Variants of a minibinder against an N-acetyltransferase domain-containing protein

The target was an N-acetyltransferase domain-containing protein: MTIAPDGRPLIGDHVRLDRFVADDIEALYAAIDDARVYAAGFGGGPGGRPAGVDEMRARWQQAAPQRVAYVVRLARDSELGAGGTVVGTTSLGDVDLANEAVHLGWTGYAPAVWGTVVNPACKFLMLQHAFEDCGFTRVKIQTSLVNTRSQAAIAKLGATREGVLRRHIKQPDGTWRDTVVFSILADEWPDVRKGLLSRIS

The starting binder was: KVTLDQFWILLERALDANPDVDDVDVNSDSGDFDVDELVDMLRQLFPDLSEEEAREVLRDLIRAFRAADGDDADDAAADQ

Backbone model:
């Protein structure tokens, strides 16, 4: 009943998500190698910013067997950029087929697309794939306890706050991140889907 | 030593206390919002930023905070 993500392209009106491959590293680096991206928390913050494209490639090679990563491309020419332009990354991981659960995360976007339709369009495609194609019962989304704006954005999806993982992740600066965990259940997906469609139409 | 968490805590408190502040022209004379302190923290977190670049980063982060659907950096990639 529940099957793992197969990495097939997920195509929408605003973005398309393609299985991330080694050839995408240079385009992703060009899109997100920016202090703003790491100040927002991507990669564990400032200390997680690769020194160059080769360091990003090495990290990707180490991480690649552990999740299904997507590169995010603009689906069409628009004021955001040319169709086909890489604007970020997002992933499904921590797949637990026995408990029908998956994590949606490892998400980062170029600053030029922040506050646009790109993020909600990606959430729509990823959640649709997880619930409708794969048959997962539960999708987990998480963020830092100190990032109250991200917590509000996740709750706005219709996700339920489940609690706090204390000292969850040792950050590159040597401090500990406490992580707030949210989830969306399969029987909640119809309402979440409706809300996302209204944001991306 | 300045950490990313300290920066976020301070920024979120400042924005919550100043709901009318937008992403432009926050001036050090506006009272409850210390742009210079936040800029200094960013320069310690990213030593290669000039003061002008750090102000641009801060402006864009404020804009992202106030966007209705902005959770563009929501993951814990530190387990890489």
């Amino acid at each position: 009943m529940t099957i793992a993500p197969d990495g097939r392209p997920l195509i929408g009106d605003h973005v398309r998500l393609d299985r991330f491959v080694a050839d995408d590293i240079e385009a992703l680096y060009a899109a997100i190698d920016d202090a703003r991206v790491y100040a927002a928390g991507f990669g564990g913050g400032p200390g997680g910013r690769p020194a160059g494209v080769d360091e990003m490639r090495a990290r990707w090679q180490q991480a690649a067997p552990q999740r299904v990563a997507y590169v995010v491309r603009l689906a069409r020419d628009s004021e955001l950029g040319a169709g086909g332009t890489v604007v970020g990354t997002t992933s499904l991981g921590d797949v637990d087929l026995a408990n029908e659960a998956v994590h949606l995360g490892w998400t980062g976007y170029a600053p030029a697309v922040w506050g646009t339709v790109v993020n909600p369009a990606c959430k729509f495609l990823m959640l649709q794939h997880a619930f409708e194609d794969c048959g997962f019962t539960r999708v987990k989304i998480q963020t830092s306890l100190v990032n109250t704006r991200s917590q509000a954005a996740i709750a706005k999806l219709g996700a339920t706050r489940e609690g706090v993982l204390r000292r969850h992740i040792k950050q590159p600066d040597g401090t500990w991140r406490d992580t707030v965990v949210f989830s969306i259940l399969a029987d909640e997906w119809p309402d979440v889907r409706k809300g996302l469609l209204s944001r991306i139409s | 030593k300045v950490t990313l968490d300290q920066f976020w805590i301070l920024l979120e408190r400042a924005l919550d206390a100043n709901p009318d502040v937008d992403d432009v022209d926050v001036n050090s004379d506006s009272g409850d919002f210390d742009v210079d302190e936040l800029v200094d923290m960013l320069r310690q977190l990213f030593p290669d930023l000039s003061e002008e670049e750090a102000r641009e980063v801060l402006r864009d982060l404020i804009r992202a905070f106030r966007a209705a659907d902005g959770d563009d950096a929501d993951d814990a990639a530190a387990d890489q």

Nothing here rests on a binding measurement; every structure and every outcome is a computed prediction.

Mutant 1. We begin with A78F, in the binder's C-terminal tail, where the alanine only grazed target I169. The change was predicted to be neutral. The new ring lay against target F42 and G43, and binder D69 gained a backbone hydrogen bond to target K156, but these contacts apparently added little. The starting design remained the parent sequence, the best so far and the basis for the next mutant.

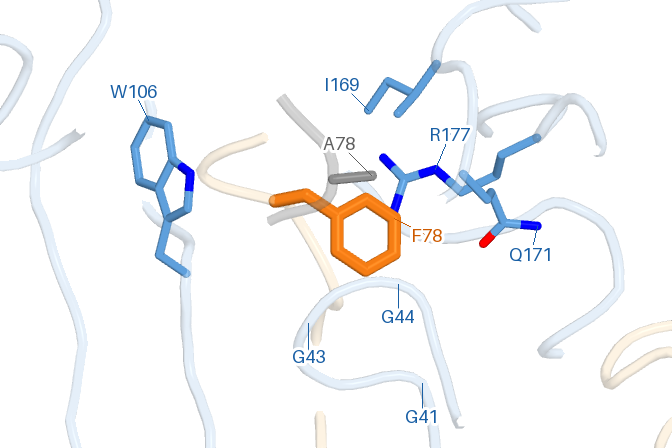
A78F near target G43, W106 and I169, with the old side chain gray, the new one orange and target residues blue. The close-ups each come from a single predicted structure, whose polar contacts are dashed; some don't hold up in repeat predictions, and the text doesn't count them.

Mutant 2. D71Q removed a charge from the same tail, at an aspartate in faint contact with target N119, S150 and A153. Predicted affinity held steady, and the parent sequence stayed. The glutamine hydrogen-bonded to target W114, but a bond from a flexible loop may only just repay the cost of displacing water.

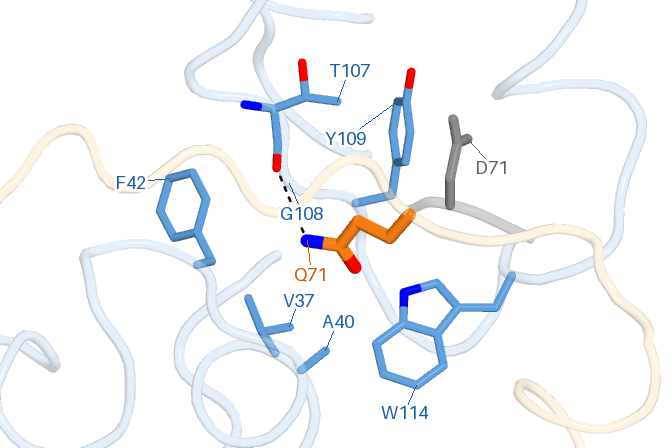
D71Q with target T107, Y109 and W114.

Mutant 3. L45Y altered a leucine in the binder's second helix that rested against target P46. This was predicted to be strongly deleterious and was dropped. The mutant could not be placed reliably on the target, so its contacts were unknown. Tyrosine may have been too long or too polar for a spot where leucine fitted the proline ring.

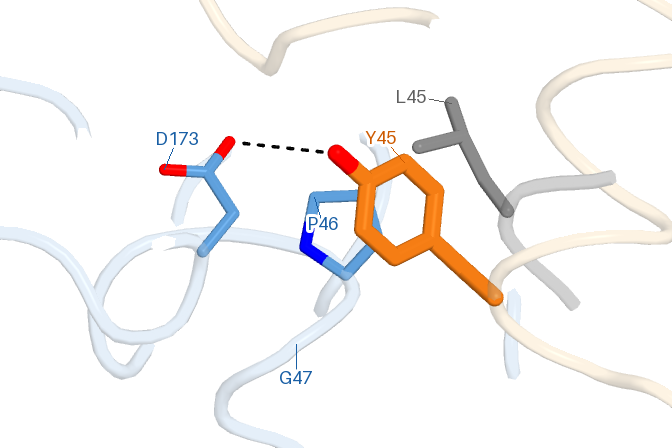
L45Y with target P46, G47 and D173.

Mutant 4. Next came L45G/F46L/L61M/A77V. Binder L45 touched target P46, the adjacent loop residue F46 nestled among target A35, Y38, A39 and P46, and L61 in the third helix met target A39, A40 and W114. In the tail, A77 brushed target G43. Predicted affinity fell sharply, no dependable complex emerged, and the changes were discarded. Reshaping so much of one hydrophobic patch probably spoiled its fit, though no single change could be blamed.

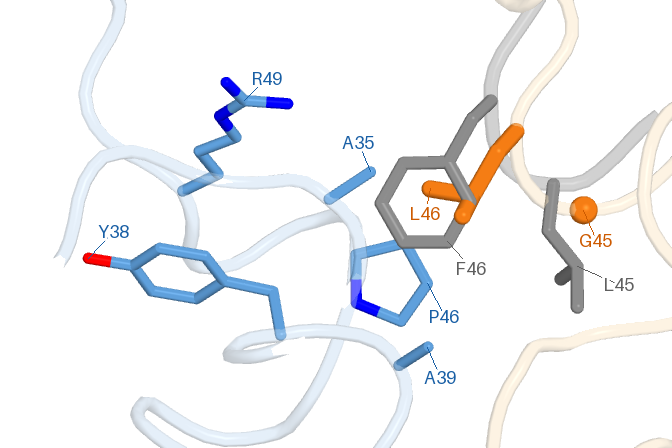
F46L and L45G laid onto the parent sequence's pose, with target A35, Y38, A39 and P46.

Mutant 5. W8K replaced a first-helix tryptophan that contacted target A39 and A40 and hydrogen-bonded to the backbone of A39. It was predicted to weaken binding greatly and was not kept. The binding geometry became uncertain, but a charged amine would plausibly be costly beside two alanines that cannot compensate it.

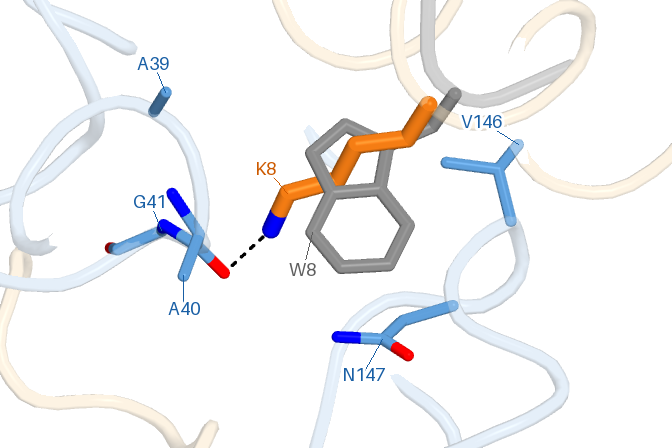
W8K with target A39, A40 and V146.

Mutant 6. D5N/D16E/L49F/A76G was spread along the binder. In the first helix, D5 touched target V146 and hydrogen-bonded to target Q171, while D16 had no lasting partner. Loop residue L49 met target A35, and A76 skimmed target W106. The mutant was predicted to bind worse and was set aside. With no trustworthy structure, the lost charge at position 5 and the added bulk at 49 were only possible causes.

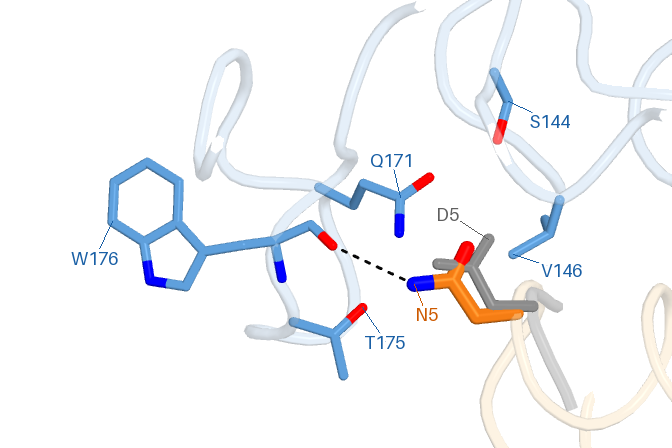
D5N with target V146, Q171 and T175.

Mutant 7. F46Y added a hydroxyl to the binder ring seated among target A35, Y38, A39 and P46. Small as it was, this change was predicted to impair binding severely, so phenylalanine stayed. No clear bound arrangement was found. The likely lesson was that this site offered the hydroxyl too little room or no partner.

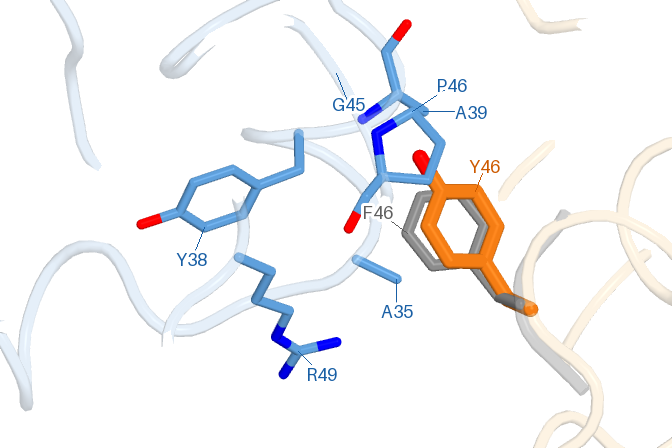
F46Y laid onto the parent sequence's pose, with target A35, Y38, A39 and P46.

Mutant 8. L4M/L61W/D69I/D72M changed two helical leucines and two tail aspartates. Binder L4 touched target A39 and P46, L61 met target A39, A40 and W114, D69 formed a salt bridge with target R199, and D72 grazed target T107 and N119. The set was predicted to be highly deleterious and went no further. Its contacts could not be assigned; crowding by tryptophan and loss of the salt bridge were both plausible reasons.

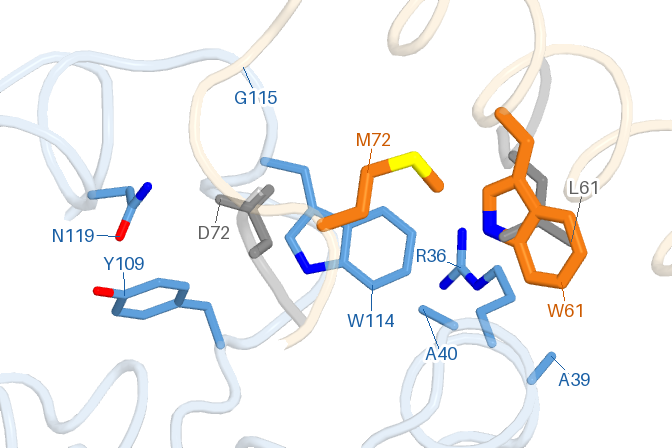
D72M and L61W with target A39, A40, W114 and N119.

Mutant 9. E12N shortened and neutralized a first-helix glutamate that lay against target T148 and hydrogen-bonded to its side chain and backbone. Predicted affinity rose, and this mutant became the parent sequence. The asparagine still touched and bonded to target T148, but its backbone partner was now target V146, which binder W8 also reached. The shorter amide probably let the helix settle more closely against this target loop.

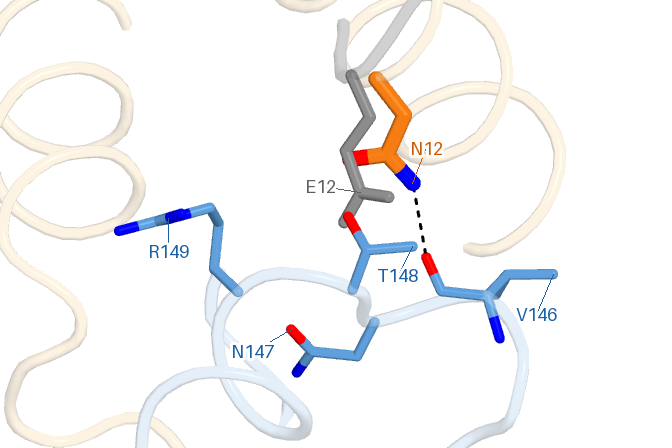
E12N with target V146, N147 and T148.

Mutant 10. L4R/L61F/D69G/D72F revisited the leucines facing target A39 and P46, and A39, A40 and W114, respectively. Binder D69 now hydrogen-bonded to target N119 and the backbone of G115, while D72 made only glancing contacts, including target T107. The mutant was predicted to bind far worse and was dropped. It had no convincing placement, perhaps because of the long charged side chain at position 4 or the ring at 61, though neither was tested alone.

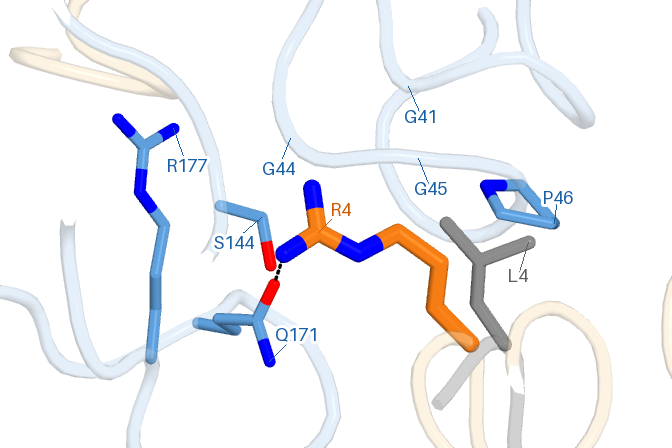
L4R with target G45, P46 and R177.

Mutant 11. R66I replaced a third-helix arginine that lightly touched target R149. It was predicted to be neutral, leaving the parent sequence in place. The isoleucine found no consistent partner, and binder D5 lost its hydrogen bond to target Q171. Position 66 seemed too peripheral for removal of a like charge to help.

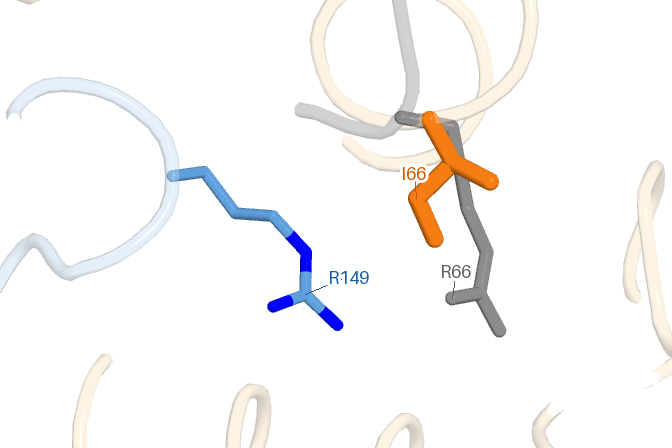
R66I with target R149.

Mutant 12. A68W/D72N/A77G/Q80D was confined to the tail. Binder A68 rested on target A153 and A77 on target W106, while D72 brushed target residues including N119, and Q80 grazed target K170 and P172. The combination was predicted to weaken binding and was rejected. Binder W68 reached target R149 and N72 met target G115, but G77 kept only a faint hold on target W106, and D80 sat near the like charge of target D94. Farther off, binder D5 lost its bond to target Q171, and N12 lost its bond to target V146 and its packing against T148. Repulsion and these losses probably outweighed the gains.

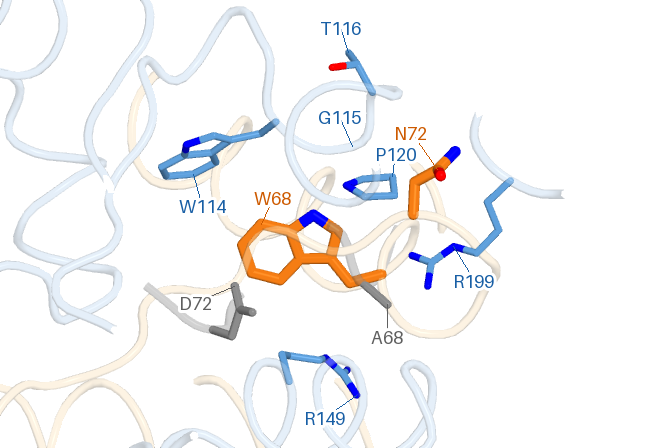
D72N and A68W, the old binder laid onto the new pose, with target G115 and R149.

Mutant 13. F46I/D60Y/A64F/F65Q changed the binder ring beside target Y38 and P46, along with three third-helix residues. Of these, D60 formed a salt bridge with target R36, A64 touched target W114, and F65 lay along target R149. Predicted affinity fell steeply, and the parent sequence stood. No reliable complex was obtained, and lost aromatic packing, the lost salt bridge or crowding could each have contributed.

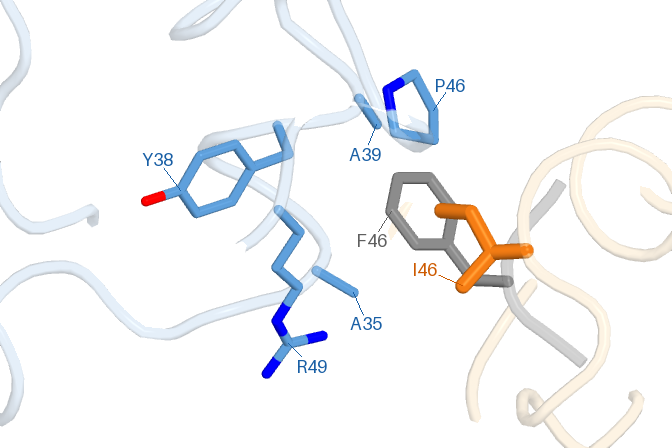
F46I with target A35, Y38, A39 and P46.

Mutant 14. W8L/A68D/D69H/A76Y combined a first-helix change with three in the tail. Binder W8 bonded to the backbone of target A39 and touched target A40, V146 and N147. Binder A68 met target A153, D69 bonded to target G115 and N119, and A76 touched target I169. The set was predicted to improve binding and became the parent sequence. The binder shifted: L8 rested on target V146, Y76 reached target A40, and D68 and H69 had no persistent contacts. Binder L61 gained target R36, while L4 gained target G45 and a backbone hydrogen bond to target D173. A smaller hydrophobic residue at 8 may have made room for the tyrosine, but the credit belonged to the set.

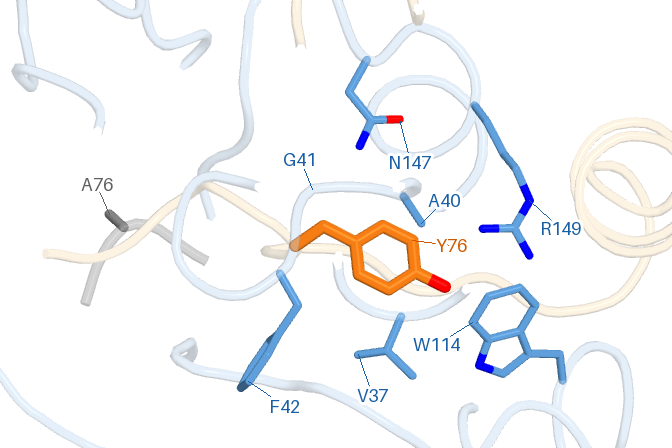
A76Y, the old binder laid onto the new pose, with target A40, W114 and R149.

Mutant 15. L4G removed the side chain from the first-helix residue that touched target A39, G45 and P46 and bonded through its backbone to target D173. The change was predicted to be beneficial and was kept. Glycine only skimmed target P46 and D173, while binder F46 gained target R49. The contacts did not fully explain the gain; less bulk may have let the phenylalanine seat better.

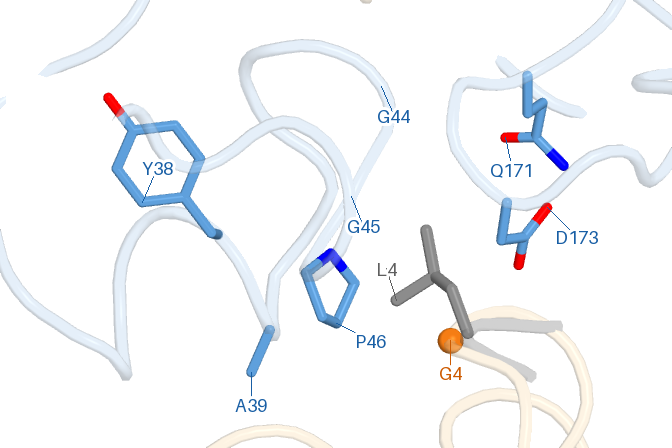
L4G with target A39, P46 and D173.

That mutant was the best overall. It carried L4G/W8L/E12N/A68D/D69H/A76Y, gave a confidently modelled interface and was predicted to bind far better than the start. Its sequence was: KVTGDQFLILLNRALDANPDVDDVDVNSDSGDFDVDELVDMLRQLFPDLSEEEAREVLRDLIRAFRADHGDDADDYAADQ

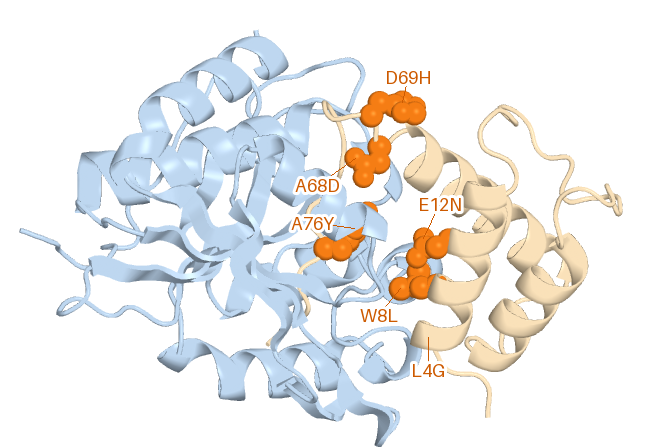
The final complex, with the target pale blue, the binder pale orange and side chains that differ from the start as orange spheres.

So what did this target want? The predictions favored a closely fitted hydrophobic patch, with binder L45, F46 and L61 against target A35, Y38, A39, A40, P46 and W114, flanked by the salt bridge from binder D60 to target R36. On the binder's first helix they favored glycine at 4, a nonpolar residue at 8 and a short amide at 12, the last facing target V146 and T148. In the final tail, Y76 touched and hydrogen-bonded to target W114, and D75 paired with target K123, though neither contribution was isolated. The predictions argued against tyrosine at 45 or 46, lysine at 8 and, less certainly, any replacement of L61. Extra tail contacts alone brought no predicted gain.